Side-chain edits in a minibinder against a Chloroflexota sterol-binding protein

The target was a sterol-binding protein from Chloroflexota.

Target sequence: MAEKAANLQEAFEMMAARFNPNAAKGVNAIFQFELSGDDGGKYWIKIADQQMEAHEGEHESPTLTIIATAENYLKLVNGEIAPMTAFMQGKLRVKGNMGEAMKLQSIFGL

Starting minibinder sequence: SVDYAKLLAALIFMQQFSDAGGFPGPIDYEDPAHARKVLREMKKSPEMRRLFREHGISFDELLQ

Structure prediction before any mutation:
Amino acid sequence: MAEKAANLQEAFEMMAARFNPNAAKGVNAIFQFELSGDDGGKYWIKIADQQMEAHEGEHESPTLTIIATAENYLKLVNGEIAPMTAFMQGKLRVKGNMGEAMKLQSIFGL
Amino acid sequence: SVDYAKLLAALIFMQQFSDAGGFPGPIDYEDPAHARKVLREMKKSPEMRRLFREHGISFDELLQ
């Protein structure tokens, strides 16, 4: 398996391979991705029961929606840009009810 | 990863700060200029500086 993702399919496979079940204890969340550009798409990830599932398309009621170009998302997954940097530059945008997102604090060990 | 966890923690702390009356809401998480305004106000709070430090989040890195 390549160390860097060349496309969105590989990026989501790498995210699944890097997923840490222990960090996700008690998490039940849907993360919608809206990835623009020529190779873009819409995908959602469900984290529940310390498992991660990736799906293509739109979820009816996501916890958070992550918005980026496919190009920038690949850079993020490949570690070529830090997530805080991307957020402050507008390359990674977040939409959703952050009050609901507070339920995800277990991912951070809080 | 730890970097993504820190980002989500920072966003959550921004929401908590606003909920406590530290910044008039609502917060626009799609707008980096709005986020900068909130973070600048949070940096003035000793409580927020402590929380960011405890979670390894640097205001200066975010505000560059």
């Amino acid at each position: 398996m390549a160390e860097k993702a060349a496309n969105l399919q590989e990026a989501f496979e790498m995210m699944a391979a890097r997923f840490n079940p222990n960090a996700a204890k008690g998490v039940n969340a849907i993360f919608q991705f809206e990835l623009s550009g020529d190779d873009g798409g819409k995908y959602w990830i469900k984290i529940a029961d310390q498992q991660m599932e990736a799906h293509e398309g739109e979820h009816e009621s996501p916890t958070l929606t992550i918005i980026a170009t496919a190009e920038n998302y690949l850079k993020l997954v490949n570690g070529e840009i830090a997530p805080m940097t991307a957020f402050m530059q507008g390359k990674l945008r977040v939409k959703g009810n952050m009050g609901e997102a507070m339920k995800l604090q277990s991912i951070f060990g809080l | 990863s730890v970097d993504y966890a820190k980002l989500l923690a920072a966003l959550i702390f921004m929401q908590q700060f606003s909920d406590a009356g530290g910044f008039p809401g609502p917060i626009d998480y799609e707008d980096p200029a709005h986020a900068r305004k909130v973070l600048r106000e949070m940096k003035k709070s000793p409580e927020m500086r402590r929380l960011f430090r405890e979670h390894g989040i640097s205001f200066d890195e975010l505000l560059q």

All structures and binding outcomes described here were computed, and none was measured.

Round 1. Ala5→Phe replaced a small residue in the binder's first helix that rested against target Phe108. The edit was expected to lower affinity, and the starting sequence remained the working design. The variant could not be placed reliably on the target, so crowding by the larger ring was only a possible explanation.

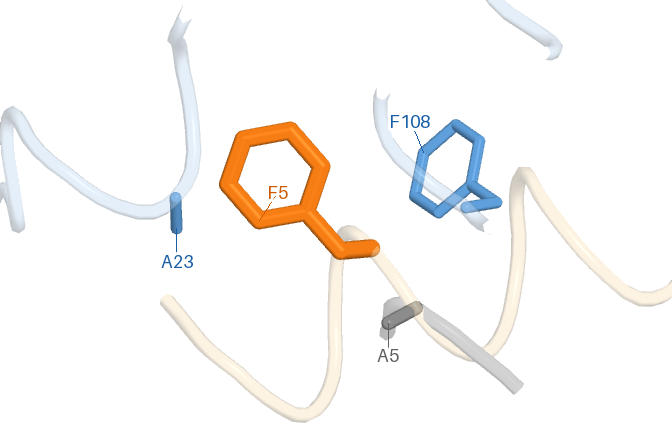
Ala5→Phe with target Ala23 and Phe108, showing the old side chain in gray, the new one in orange and target residues in blue. Each close-up shows one of several predicted models, with close polar atoms joined by dashes; the discussion ignores those that don't recur across predictions.

Round 2. Ala35→Val changed a residue in the binder's second helix that touched target Phe87. With this edit, predicted affinity rose sharply, and the variant became the working design. Val35 reached target Met88 as well as Phe87, suggesting that its added methyl groups filled a nonpolar gap. Elsewhere, binder Ser1 gained a backbone hydrogen bond with target Leu110, and binder Leu8 met target Met102. Binder Lys6 and Ile57 drew away from target Met84, and binder Tyr29 from target Val94.

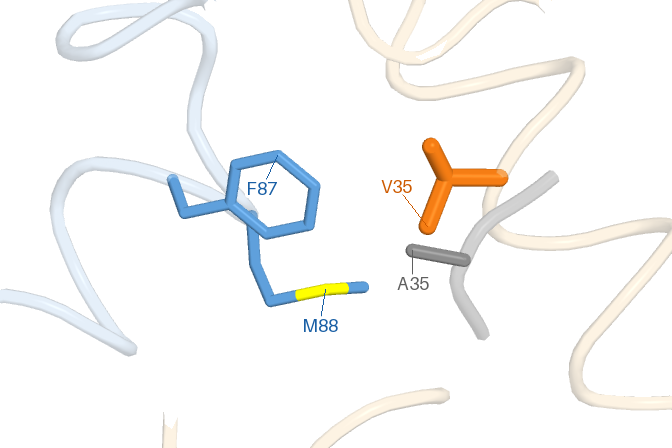
Ala35→Val with target Phe87 and Met88.

Round 3. Pro32→His altered a second-helix residue of the binder that lay against target Gly90. Next to the working design, the variant was predicted to bind far worse and was set aside. No dependable model of the complex emerged. The compact, rigid proline may have shaped the beginning of this helix in a way that histidine could not.

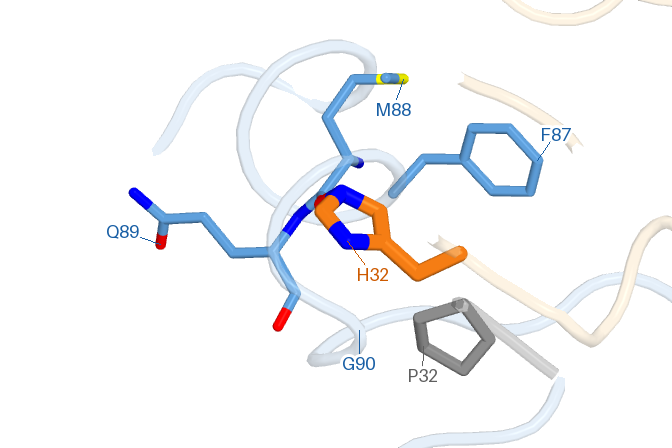
Pro32→His with target Phe87, Met88, Gln89 and Gly90.

Round 4. Gln15→Met removed the amide from a first-helix residue of the binder that contacted target Met98. The edit was computed to be strongly unfavorable for binding, and Gln15 stayed. The variant's position on the target was uncertain, so its contacts offered no explanation.

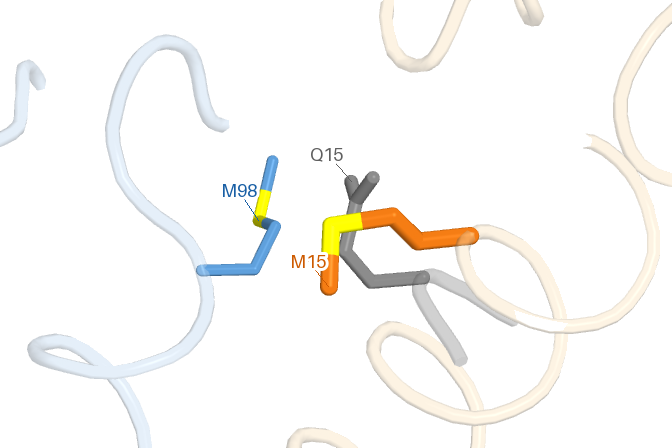
Gln15→Met with target Met98.

Round 5. Arg36→Lys exchanged one positive side chain for another in the binder's second helix, where arginine leaned on target Met88 and hydrogen-bonded to its backbone. Modelled binding was about equivalent to that of the working design, which kept Arg36. Lys36 still touched target Met88 but lacked the hydrogen bond. Packing by a long side chain therefore seemed to matter more here than the bond did.

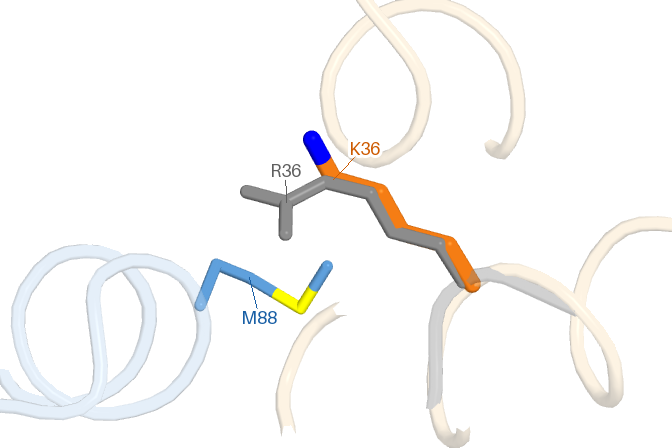
Arg36→Lys with target Met88.

Round 6. Tyr29→His changed a residue in the loop before the binder's second helix, where tyrosine contacted target Met98. The edit was expected to lower affinity greatly and was not kept. His29 lay against target Phe87 instead and made a backbone hydrogen bond to target Arg93, while binder Arg36 lost its bond to target Met88. The smaller, more polar ring probably could not replace the packing of tyrosine against methionine.

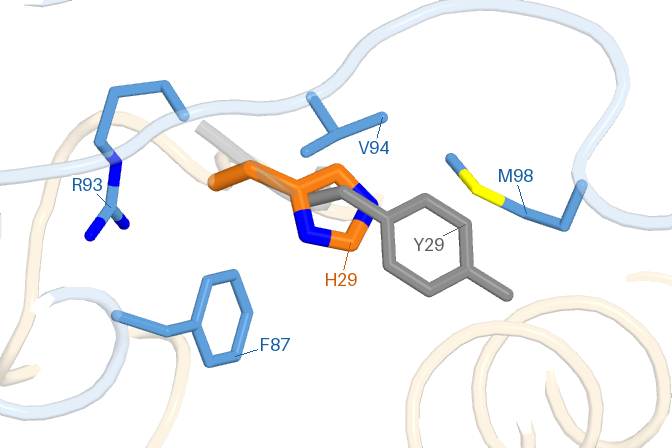
Tyr29→His with target Phe87, Arg93, Val94 and Met98.

Round 7. Glu30→Asn shortened and neutralized a binder loop residue that touched target Ile67, Arg93 and Lys95 and formed a salt bridge with that arginine. With this edit, predicted affinity fell steeply, and Glu30 stayed. Asn30 touched only target Arg93, without the salt bridge, and binder Pro32 left target Gly90. Lost charge or lost reach could have been responsible, and this round did not separate them.

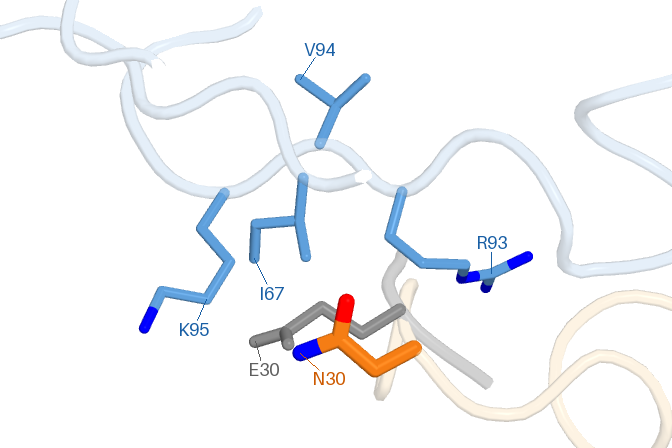
Glu30→Asn with target Ile67, Arg93, Val94 and Lys95.

Round 8. Lys6→Leu replaced a charged residue in the binder's first helix that only grazed target Met84. Compared with the working design, the variant was predicted to bind worse and was dropped. Leu6 made equally marginal contact with target Met84, so the interface did not explain the result. Lysine may simply have suited a position near solvent better.

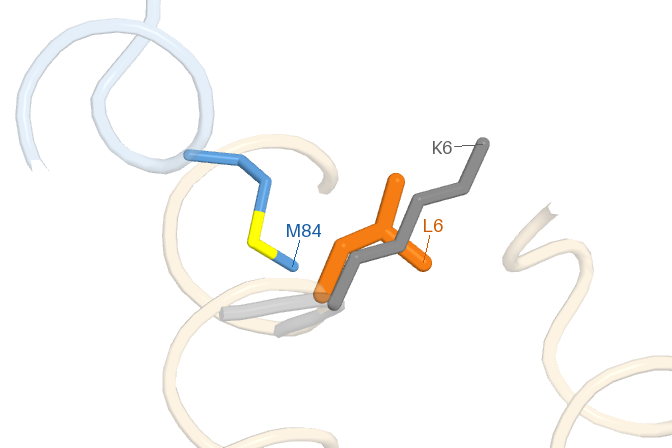
Lys6→Leu with target Met84.

Round 9. Pro32→Ile put a branched, nonpolar side chain in place of the binder's second-helix proline beside target Gly90. The edit was computed to be highly unfavorable for binding, and Pro32 remained. Ile32 contacted target Met88 instead, and binder Arg36 lost its hydrogen bond to that residue. Since round 5 had suggested that this bond was dispensable, the likelier reason, consistent with the histidine variant too, was a need for proline's shape and backbone constraint.

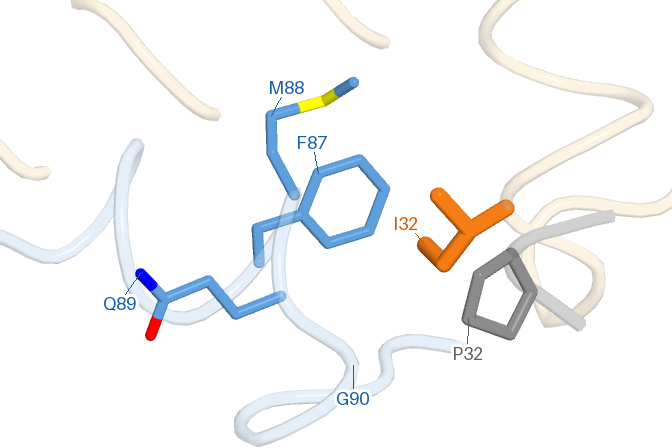
Pro32→Ile with target Phe87, Met88, Gln89 and Gly90.

Round 10. Leu39→Gln introduced an amide where the binder's second helix met target Met88. Modelled binding was far worse than for the working design, which kept Leu39. No trustworthy arrangement of the complex was obtained. A plausible inference was that glutamine, being costly to strip of water, made a poor partner for the nonpolar methionine.

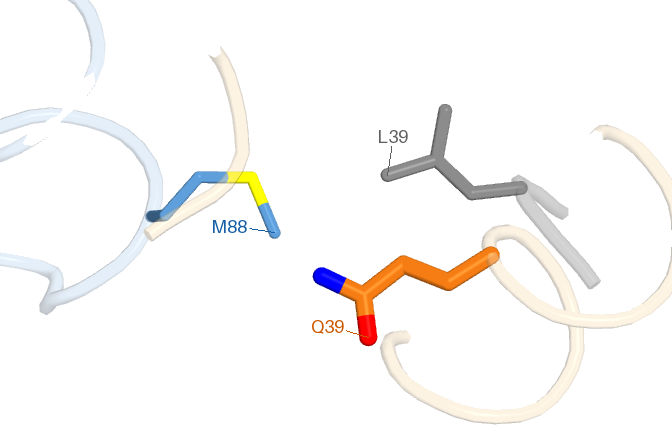
Leu39→Gln with target Met88, the variant superimposed on the working design's pose.

Round 11. Ile12→Pro changed a first-helix residue of the binder that rested on target Met102. The edit was expected to reduce affinity severely and was rejected. The variant's binding geometry could not be established. Proline lacks the backbone amide hydrogen needed within a helix, so it may have distorted a segment that carried much of the interface.

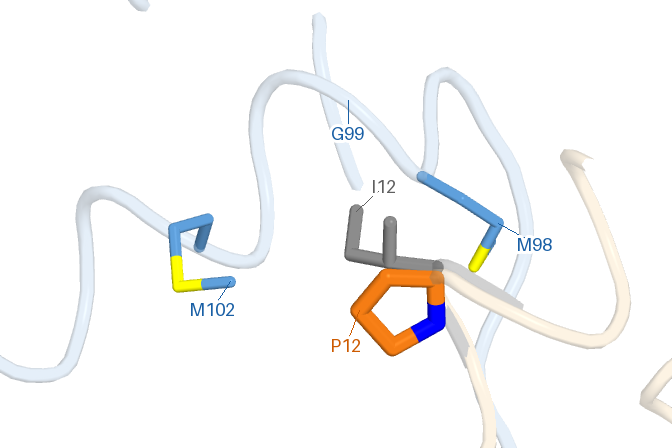
Ile12→Pro with target Met98, Gly99 and Met102, the variant superimposed on the working design's pose.

Round 12. Gln15→Phe placed an aromatic ring in the binder's first helix, where glutamine touched target Met98. With this edit, computed affinity fell sharply, and Gln15 was retained. Phe15 contacted target Met98, Gly99 and Met102, while binder Leu11 reached target Val94 and binder Gln16 reached target Met102. However, binder Ser1 and Tyr4 lost their contacts with target Leu110, and binder Leu8 left target Ala101. The ring may have shifted the helix and loosened its opposite end. Because flexible methionine had also fared badly, glutamine's polarity may have mattered as well as its size.

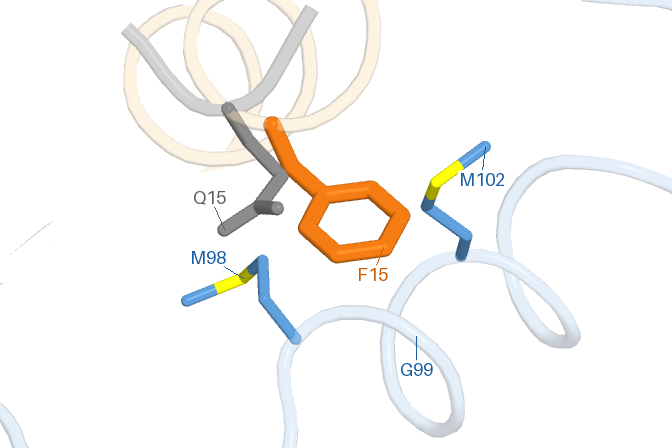
Gln15→Phe with target Met98, Gly99 and Met102.

Round 13. Glu30→Leu replaced the binder loop glutamate that touched target Ile67 and Lys95 and paired with target Arg93. The variant was predicted to bind about as well as the working design, which kept Glu30. Leu30 contacted only target Lys95. Binder Tyr4 lost its hydrogen bond to target Leu76, and binder Pro32 and Val35 left target Gly90 and Met88, respectively. The salt bridge thus appeared unnecessary. Glutamate and leucine both reached target Lys95 whereas asparagine did not, which pointed to that packing as the more useful feature.

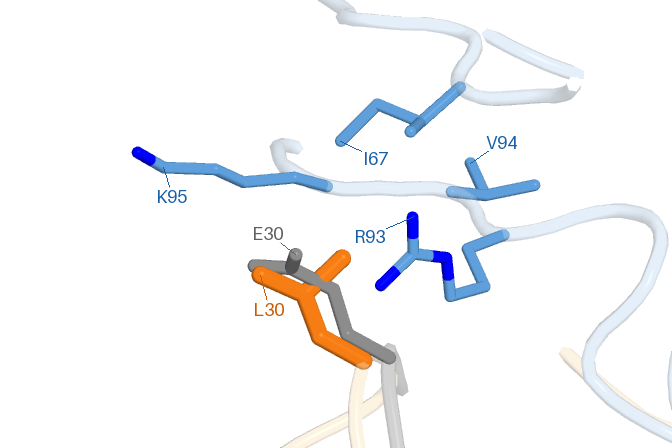
Glu30→Leu with target Ile67, Arg93, Val94 and Lys95.

Round 14. Ile12→Leu moved the branch point of the binder's first-helix side chain that lay on target Met102. The edit was predicted to be favorable for binding and joined Val35 in the working design. Leu12 touched the same methionine, so no new partner accounted for the gain. Leucine's greater preference for helices was a possible reason, in keeping with the proline result, as was a closer fit.

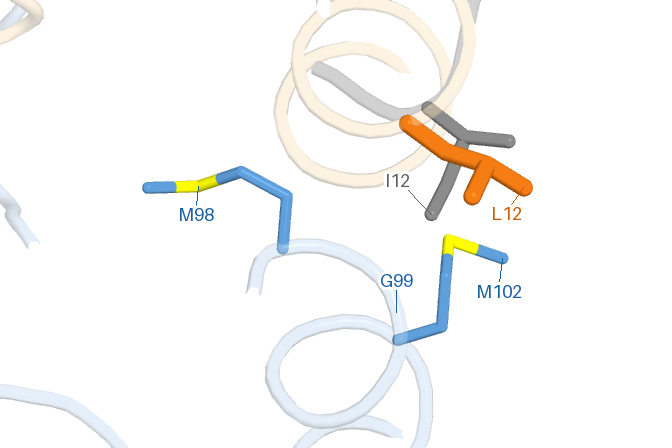
Ile12→Leu with target Met98, Gly99 and Met102.

Round 15. Tyr4→Leu replaced a first-helix residue of the binder that touched target Pro83 and Leu110 and hydrogen-bonded to the backbone of target Leu76. Modelled binding was worse than for the working design, so Tyr4 stayed. Leu4 preserved the packing and added target Gln105, but lost the hydrogen bond. Binder Asp3 and Gln15 gained hydrogen bonds to the backbone of target Met84 and Met98, respectively, while binder Met14 left target Phe87 and binder Glu30 left target Ile67. The ring may have mattered as much as the hydroxyl, since the same bond had disappeared in round 13 at no evident cost.

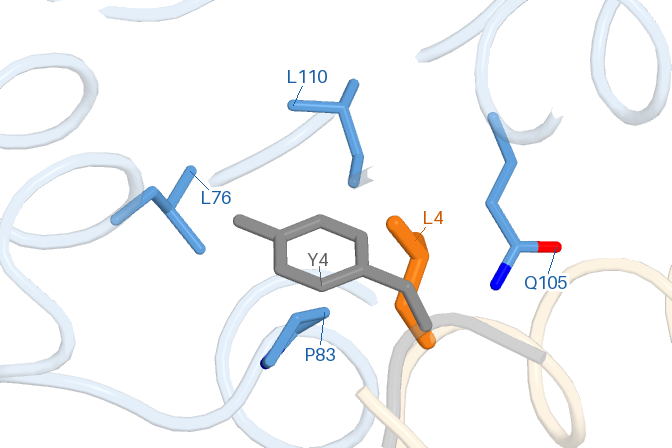
Tyr4→Leu with target Leu76, Pro83, Gln105 and Leu110.

Round 16. Leu7→Phe enlarged a first-helix residue of the binder that sat among target Pro83, Met84 and Phe87. The edit was expected to raise affinity and was carried into the working design. Phe7 kept those partners and extended to target Leu92, probably filling this nonpolar patch more completely. Binder Ala10 also met target Met84, while binder Glu30 and Pro32 parted from target Ile67 and Gly90, respectively.

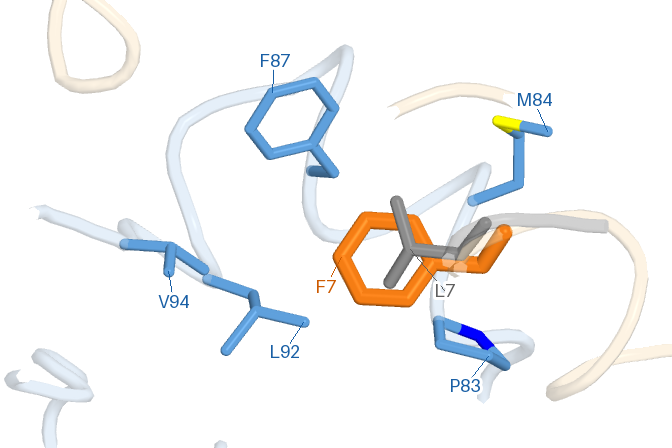
Leu7→Phe with target Pro83, Met84, Phe87, Leu92 and Val94.

Round 17. Tyr29→Ile substituted an aliphatic side chain for the binder loop tyrosine lying against target Met98. With this edit, predicted affinity fell greatly, and Tyr29 was kept. Ile29 contacted target Phe87 instead. Binder Ser1 gained a backbone hydrogen bond to target Gln105, and binder Leu11 and Leu12 reached target Val94 and Met98, respectively, but binder Tyr4 lost its bond to target Leu76. Both histidine and isoleucine had given up target Met98, suggesting that the position needed tyrosine's reach and broad ring.

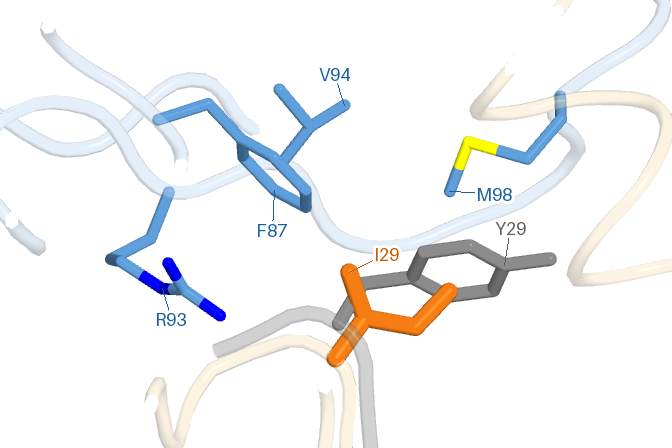
Tyr29→Ile with target Phe87, Arg93, Val94 and Met98.

The best design in the series carried Leu7→Phe + Ile12→Leu + Ala35→Val. It was predicted to bind far better than the starting design, and its interface was modelled with confidence.

Final minibinder sequence: SVDYAKFLAALLFMQQFSDAGGFPGPIDYEDPAHVRKVLREMKKSPEMRRLFREHGISFDELLQ

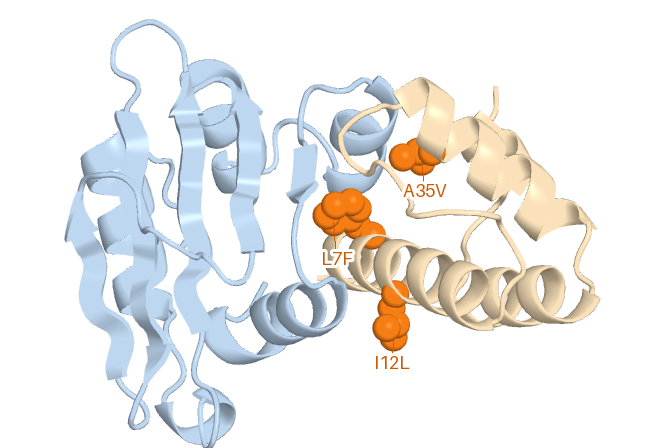
The final complex, with the target in pale blue, the binder in pale orange and the side chains that differ from the start as orange spheres.

Overall, the predictions favored a binder that covered the target's nonpolar, methionine-rich surface with closely fitted side chains. In the binder's first helix, they favored aromatic Tyr4 against target Leu76, Pro83 and Leu110, aromatic Phe7 in the patch formed by target Pro83, Met84, Phe87 and Leu92, and Leu12 against target Met102. Binder Leu8, Leu11, Met14 and the more distant Leu62 added nonpolar contacts but were not varied. In the binder's second helix, the preferred residues were rigid Pro32, small, branched Val35 against target Phe87 and Met88, and nonpolar Leu39 against target Met88. Target Met98 was best matched by binder Tyr29 and polar Gln15. Binder position 30 accepted glutamate or leucine, both of which reached target Lys95, and position 36 accepted arginine or lysine.

The predictions disfavored proline within the binder's first helix, replacement of its Pro32, smaller side chains in place of its Tyr4 or Tyr29, asparagine at position 30 and glutamine at position 39. They also disfavored the larger or more hydrophobic residues tried at binder positions 5, 6 and 15. Added nonpolar bulk improved predicted binding only at binder positions 7 and 35, both of which faced target Phe87.